A leucine in a loop, flanked by lysines and an aspartate, marks one side of this site on the endoribonuclease YbeY from Ehrlichia canis. The rest combines helical, largely hydrophobic surface with further loops bearing acidic side chains. The binder is a helical minibinder of 90 residues. All structures and binding outcomes here are computed, not measured.

Target sequence: MIEINVYYKKWYNVIRKPKSFVKNIINTSLIDLNIYEYKPIISIVLANNKLLQQLNYEYRKKNKPTNVLSFPYNKLDKNCYLGEIFISLDVLMNESVDLNIPIEHHTSHMLIHGLLHILDYDHEEPLDQYIMESIEIKLLDKLGIKNPYVSRET

Starting binder sequence: MTKEEILERIKNKYSPEILKKFDEALDELKDAKEGLSSEEIEALAEKSENPVFAATFLKRAIKEKNLSPEAKKTIEELVKMIFLAIANNN

This is the structural model for those sequences.
Amino acid sequence: MIEINVYYKKWYNVIRKPKSFVKNIINTSLIDLNIYEYKPIISIVLANNKLLQQLNYEYRKKNKPTNVLSFPYNKLDKNCYLGEIFISLDVLMNESVDLNIPIEHHTSHMLIHGLLHILDYDHEEPLDQYIMESIEIKLLDKLGIKNPYVSRET
Amino acid sequence: MTKEEILERIKNKYSPEILKKFDEALDELKDAKEGLSSEEIEALAEKSENPVFAATFLKRAIKEKNLSPEAKKTIEELVKMIFLAIANNN
Repeated sequence: MIEINVYYKKWYNVIRKPKSFVKNIINTSLIDLNIYEYKPIISIVLANNKLLQQLNYEYRKKNKPTNVLSFPYNKLDKNCYLGEIFISLDVLMNESVDLNIPIEHHTSHMLIHGLLHILDYDHEEPLDQYIMESIEIKLLDKLGIKNPYVSRET
Repeated sequence: MTKEEILERIKNKYSPEILKKFDEALDELKDAKEGLSSEEIEALAEKSENPVFAATFLKRAIKEKNLSPEAKKTIEELVKMIFLAIANNN
């Protein structure tokens, strides 16, 4: 089950049906990862700079906004509550302009990135980065979205 | 639940190389002073039928259990093998 909170109402001005949009991206990803049938529980908060700055400070000790914060909740039990993903509209809009990528494509990438983080993927070493980026590229391709890692296309 | 029962349950889900590393990791997780409880072993067995959940569970076990450096390295290697297999769609 995907629980979506449109905490920052300006998301409705930027993405036409933001809840349906998020459900499509996450469900497509869960299907391609072969975990959809387990009905995992994921909480997604469509937020603003202020909320992500507060969370970034509280949990990362960085007093600045960021694009995505992921809080994995993977316990050593049979439960499939994966965690929470917080996304800042303001940061994503700025990044979309800077990267010259449609906001829908950039948001899809950040949702997938956040999903992999709540599944405990990371990118601290080159092999970890390769694995995570390879999965992101495959999932984005299923959604018709161009590889965002231009250097990896060569 | 015994190691052999777990390996039999998942034998068709992984390559022989990954199953061998699973064998090693299960020894570390069951026999460690601060290893997995009986309930946690059953959860691992169920989650390990799916490579994504297996890797997620094992990474969480590394974080929550006080494992020796050697045990931690064995389980980290298993997790990377599983993630690589997922990335390569094998």

That leucine is target Leu76, initially met by binder Glu40, Phe57, Ala61 and Glu64. Binder helix 3 follows the same loop, helix 4 crosses target Ile35, Leu119 and Asp120, and helix 5 lies against target Ile131. Each mutant is made from, and compared with, the template, meaning the best design so far. Residues belong to the binder unless marked as the target's.

What N50S with N89K does, basically, is boost predicted binding. In the loop before helix 4, Ser50 stays against target Tyr38 but gives up the asparagine's hydrogen bond to the backbone of target Asn34. Near the C terminus, Asn89 only grazes target Lys138, whereas Lys89 hydrogen-bonds to it through its own backbone. Phe53 also gains contact with target Leu82. Neither mutation can be credited alone, and both enter the template.

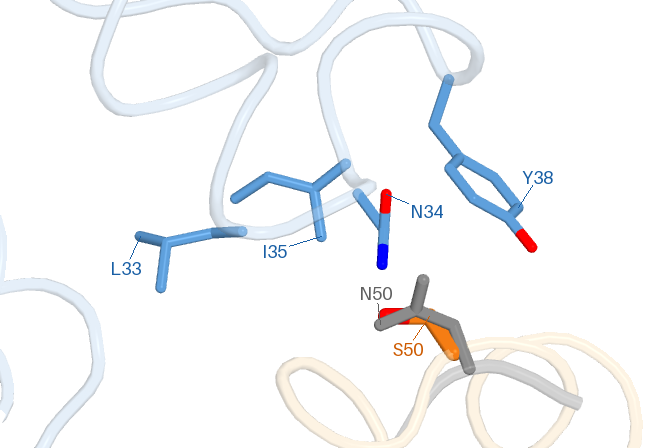
N50S beside target Leu33, Asn34, Ile35 and Tyr38, with the old side chain gray, the new one orange and target residues blue. In every panel, a dashed line is a polar contact in that particular model; the text counts only contacts that most of the models share.

The E28Y and K47Y mutant seems, in the prediction, to bind far less strongly than the template. On helix 3, Tyr47 keeps the lysine's contacts with target Lys78 and Asn79, adding a hydrogen bond to the former's backbone and packing against target Cys80. Glu46 stops packing against target Lys78. Position 28, on helix 2, makes no lasting target contact either way. These contacts do not explain so large a loss, and the pair is dropped.

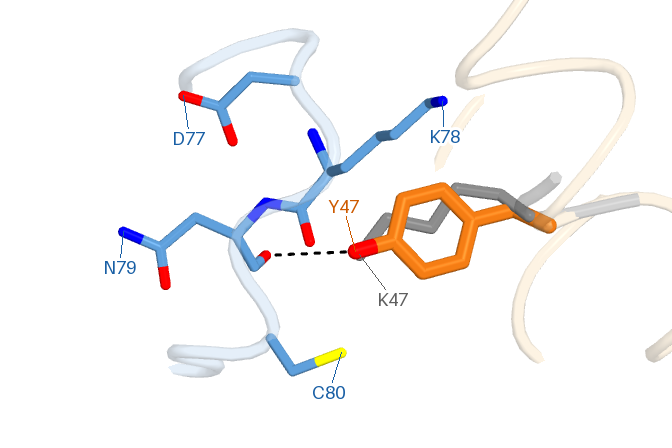
K47Y with target Asp77, Lys78, Asn79 and Cys80.

With E46K and S50N, computed affinity is sharply down. Glu46 on helix 3 forms a salt bridge with target Lys78, while Lys46 has no stable partner, plausibly because like charges repel. Asn50 recovers its bond to the backbone of target Asn34, and Phe53 loses target Leu82. Either mutation may contribute, and the template stands.

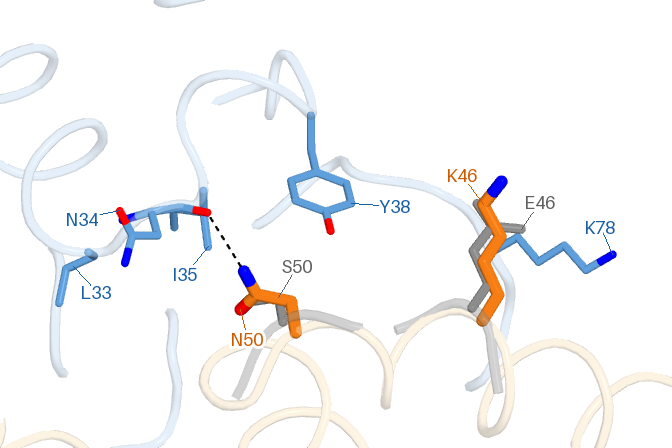
S50N and E46K with target Leu33, Asn34, Ile35, Tyr38 and Lys78.

For A43W with T56I, the model expects binding to fall steeply. Trp43 touches target Asp77 and Lys78 as alanine does, but its bulk may crowd helix 3, where Glu46 loses its salt bridge. On helix 4, Ile56 still meets target Leu119 but lacks the hydroxyl that bonds to that residue's backbone. The bridge from Lys59 to target Asp122 also goes. Neither mutation is kept.

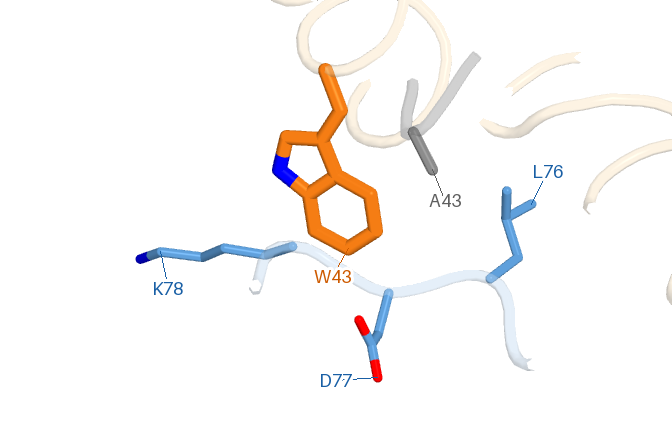
A43W with target Leu76, Asp77 and Lys78.

The E64L and F83L mutant is predicted to engage the target far less strongly than the template, and has no reliable bound arrangement. In the template, Glu64 on helix 4 only brushes target Asn74 and Leu76, while Phe83 on helix 5 rests on target Tyr121 and Ile131. Leucine may fill the ring's place poorly, but there are no new contacts to check this against.

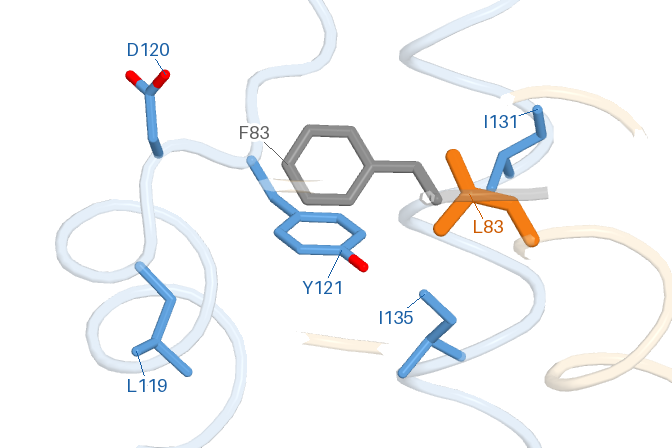
F83L with target Leu119, Asp120, Tyr121, Ile131 and Ile135.

What V52K with T56S does is greatly reduce predicted binding, leaving the binder's placement uncertain. Val52 on helix 4 sits among target Leu33, Ile35 and Leu119, a nonpolar setting where a charge would probably be costly. Serine at 56 retains a hydroxyl but lacks threonine's methyl group for packing. The template is unchanged.

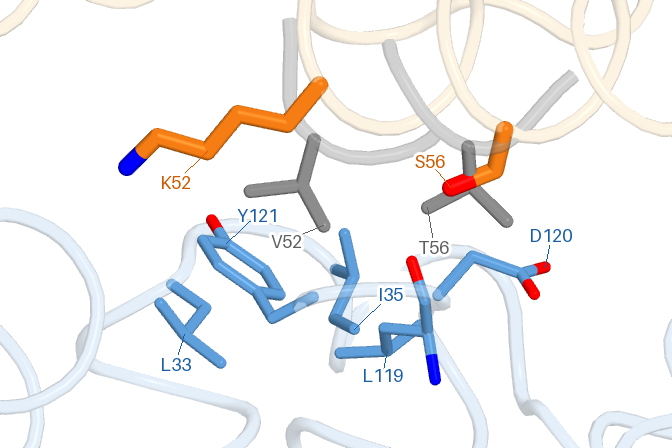
V52K and T56S laid onto the earlier design's pose, with target Leu33, Ile35, Leu119, Asp120 and Tyr121.

It seems that the E42R and F53A mutant binds far more weakly in the model, which cannot place it with confidence. Glu42 on helix 3 scarcely reaches target Lys78, but Phe53 on helix 4 spans target Ile35, Tyr38, Leu82 and Leu119. Alanine would likely leave a hollow there, and Arg42 might also repel the target lysine. Both are discarded.

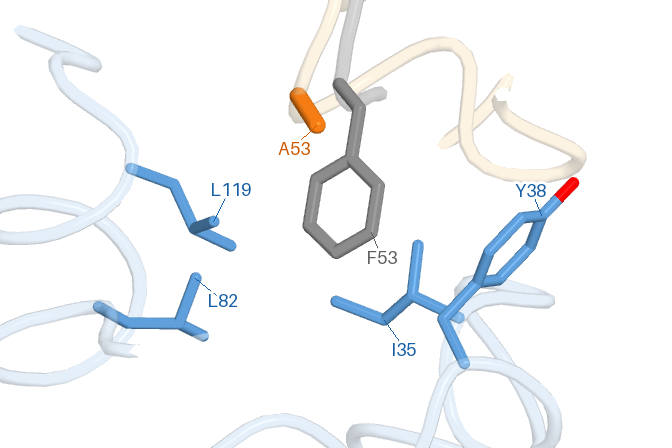
F53A laid onto the earlier design's pose, with target Ile35, Tyr38, Leu82 and Leu119.

R60P with L84Q sends computed affinity far down, and no dependable complex emerges. The template's Arg60 bonds to the backbone of target Tyr73 and Ile118 and pairs with target Asp120. Proline cannot do this and may distort helix 4. On helix 5, Gln84 puts a polar group where leucine covers target Ile131. The template stays.

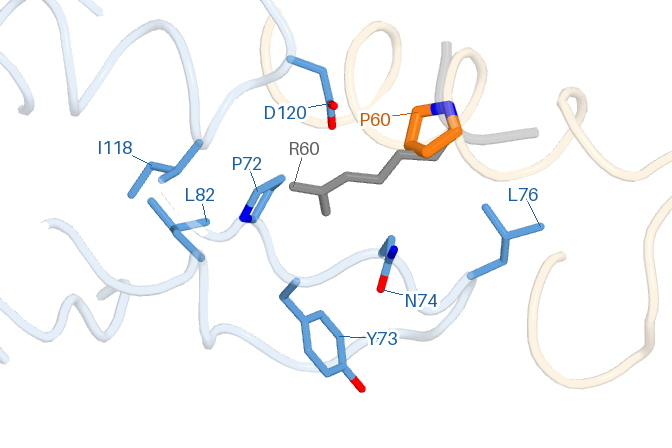
R60P laid onto the earlier design's pose, with target residues including Tyr73, Asn74, Ile118 and Asp120.

For E40V with S50I, binding is expected to drop a long way, with no trustworthy geometry to inspect. In the template, Glu40 on helix 3 lies against target Leu76, and Ser50 against target Tyr38. Branching close to the backbone may suit neither the helix nor the loop, though the cause is unresolved. Neither mutation carries forward.

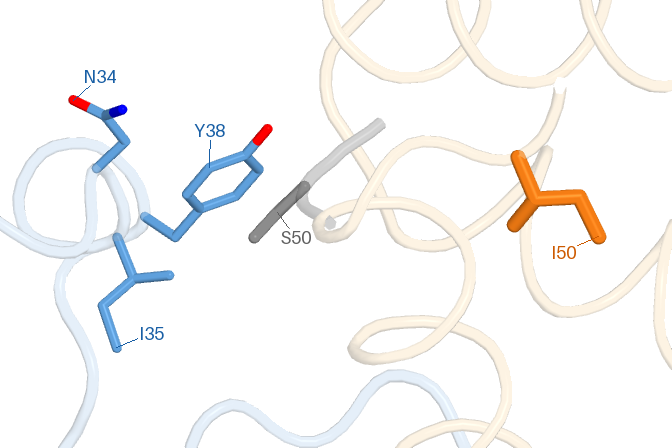
S50I laid onto the earlier design's pose, with target Asn34, Ile35 and Tyr38.

The K47Y and F83R mutant is modelled as engaging the target more strongly than the template. Tyr47 spreads across target Tyr38, Lys78 and Cys80, and its backbone hydrogen-bond partner is target Lys78 where the lysine's is target Asn79. Arg83 preserves the phenylalanine's packing against target Tyr121 and Ile131 and adds hydrogen bonds to the backbone of target Leu119 and Asp120, as suits a long chain with a polar tip. Glu64 gains a bond to the backbone of target Leu76, while Arg60 loses its bond to target Ile118 and its bridge to target Asp120.

Both mutations join the template. Since K47Y also appears in the much poorer mutant with E28Y, its companion evidently matters, but neither pairing isolates its effect.

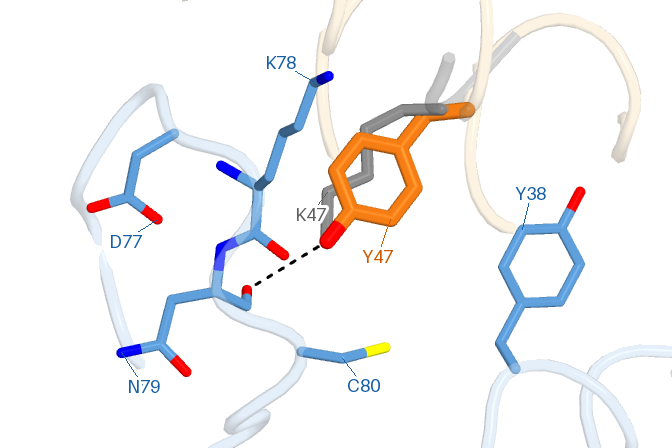
K47Y with target Tyr38, Asp77, Lys78, Asn79 and Cys80.

The effect of T56V with L84K is to reduce predicted binding. Valine matches threonine's shape and still touches target Leu119, but cannot hydrogen-bond to its backbone. Lys84 hardly reaches target Ile131, which leucine covers. Tyr47 also loses target Tyr38, and Phe53 loses target Leu119. The missing hydroxyl and the thinner packing are both plausible causes, and the pair is set aside.

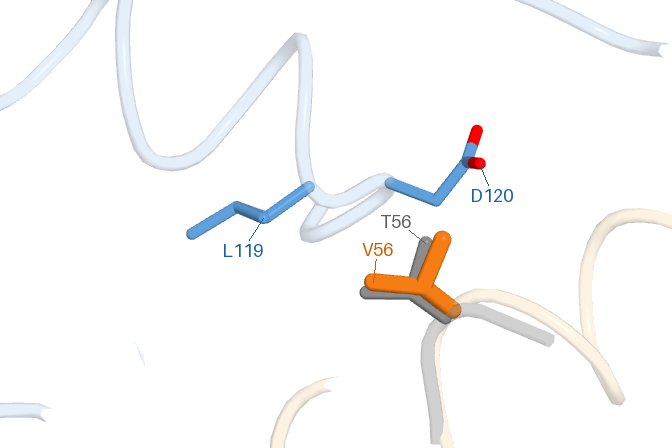
T56V with target Leu119 and Asp120.

The F53I and F57Y mutant appears, by computation, to bind about as strongly as the template. Ile53 holds target Ile35 and Tyr38 but lets go of target Cys80, Leu82 and Leu119. One turn along helix 4, Tyr57 meets target Leu76 as phenylalanine does. A smaller hydrophobic residue may therefore suffice at 53, but without a gain the template is retained.

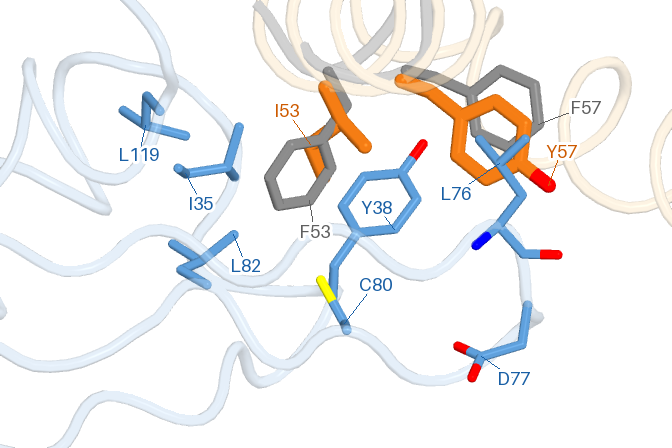
F53I and F57Y with target Ile35, Tyr38, Leu76, Asp77, Cys80, Leu82 and Leu119.

With E40L and V52L, predicted affinity is heavily down. Leu40 only skims target Leu76, which glutamate lies against. Leu52 has the same partners as valine, target Leu33, Ile35 and Leu119, so its extra bulk may shift the binder. Consistent with a shift, Ala43 loses target Lys78 and Lys80 loses its salt bridge to target Glu125, although Arg60 gains backbone bonds and a bridge to target Asp120. Neither mutation is adopted.

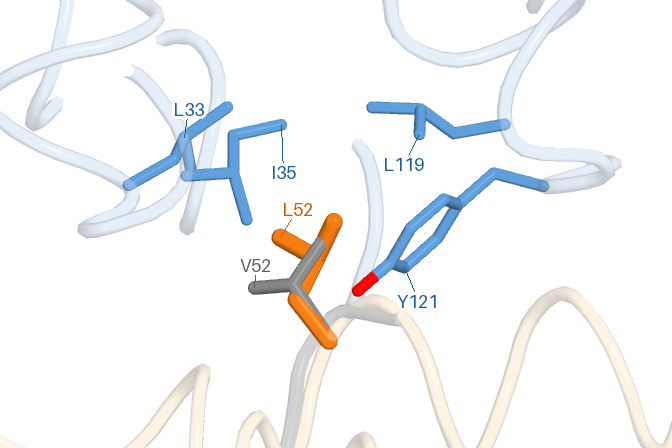
V52L with target Leu33, Ile35, Leu119 and Tyr121.

For K63R with E64G, the model expects binding to hold. At the end of helix 4, Arg63 keeps the salt bridge to target Asp120 and packs against target Asn74 instead of hydrogen-bonding to it. Gly64 forfeits the bond to the backbone of target Leu76, which appears dispensable in this pairing. The template remains as it is.

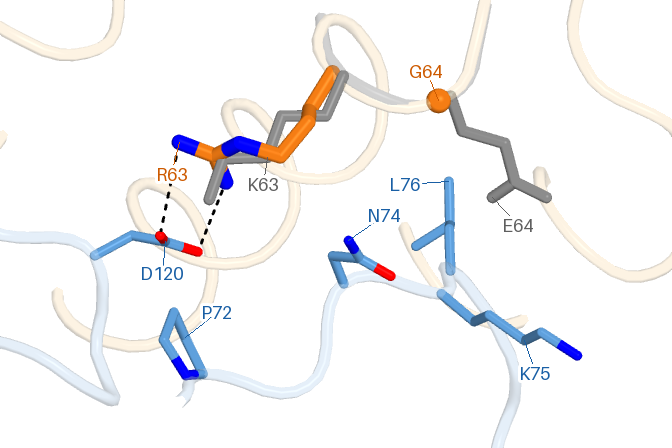
K63R and E64G with target Pro72, Asn74, Lys75, Leu76 and Asp120.

The F57M and K63E mutant is predicted to engage the target much less strongly, and it docks differently. Met57 meets target Tyr7 rather than target Leu76. Glu63 has no persistent contact, losing the lysine's links to target Asn74 and Asp120. Repulsion from that aspartate and loss of the aromatic ring could each unsettle the original arrangement. Both are dropped.

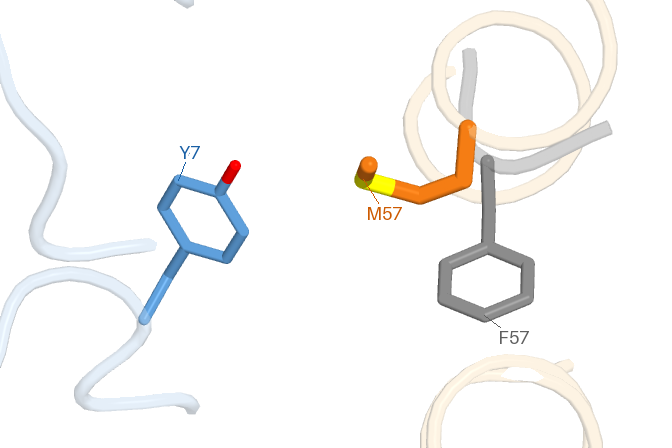
F57M with target Tyr7, the old binder laid onto the new pose.

What Y47N with F53I does, basically, is leave predicted binding about where it is. Asn47 exchanges the tyrosine's contacts for a hydrogen bond to the backbone of target Asp77. Ile53 retains target Ile35, Tyr38 and Cys80 but loses target Leu82 and Leu119. The contacts do not show why less packing costs so little. The template is kept.

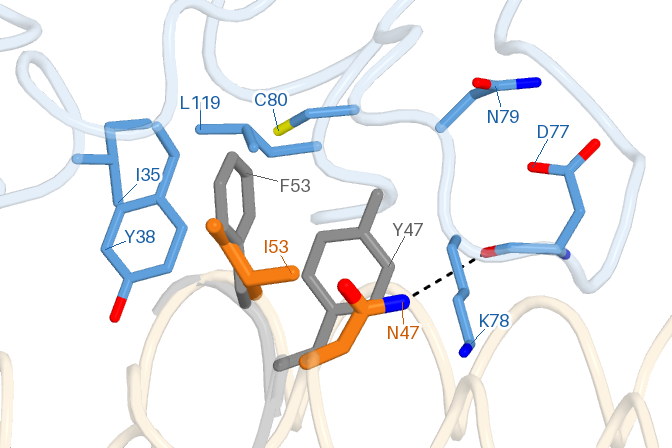
F53I and Y47N with target Ile35, Tyr38, Asp77, Lys78, Asn79, Cys80 and Leu119.

It seems that the R60L and A87W mutant binds far less strongly in the prediction, which settles on no convincing placement. Leucine cannot reproduce the bond from Arg60 to the backbone of target Tyr73. On helix 5, Ala87 sits against target Ile131 with its backbone bonded to target Lys138, perhaps leaving no room for tryptophan. Neither mutation is retained.

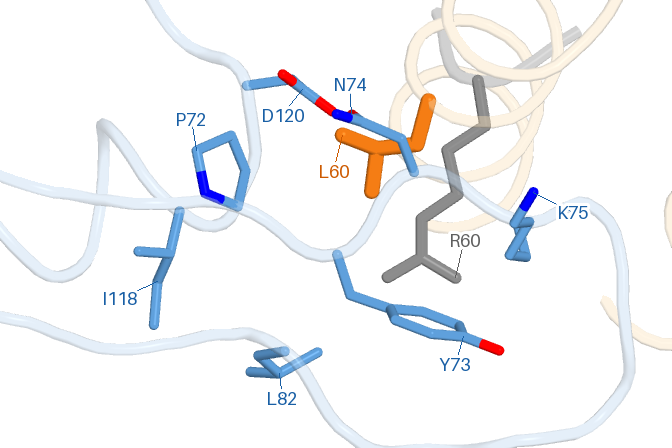
R60L laid onto the earlier design's pose, with target residues including Tyr73, Asn74 and Asp120.

The best design overall carries K47Y, N50S, F83R and N89K. Its predicted binding is far better than that of the starting binder, and its interface is modelled with confidence.

Final binder sequence: MTKEEILERIKNKYSPEILKKFDEALDELKDAKEGLSSEEIEALAEYSESPVFAATFLKRAIKEKNLSPEAKKTIEELVKMIRLAIANKN

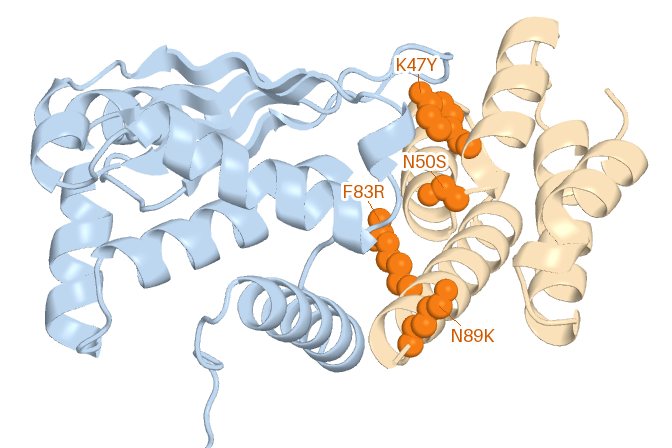
The final complex, with the target pale blue, the binder pale orange and side chains that differ from the start as orange spheres.

Because the mutations come in pairs, preferences at single positions are inferences. The predictions favor a hydrophobic center on helix 4: a compact valine at 52 against target Leu33, Ile35 and Leu119, and phenylalanine or isoleucine at 53 over target Ile35 and Tyr38. They also favor an aromatic ring at 57 and glutamate at 40 beside target Leu76, and leucine at 84 on target Ile131.

Around that center, they favor side chains that hydrogen-bond to the target's backbone, namely Thr56, Arg60 and Arg83, along with positive charges at 59 and 63 facing target Asp122 and Asp120. Ser50 and Lys89 do well together, while positions 47 and 64 look more permissive. The changes to avoid, on these predictions, are charge reversal at 46 or 63, charge or extra bulk at 52, alanine at 53, loss of the hydroxyl at 56, proline or leucine at 60, polar residues at 84, and tryptophan in place of the small alanines at 43 and 87.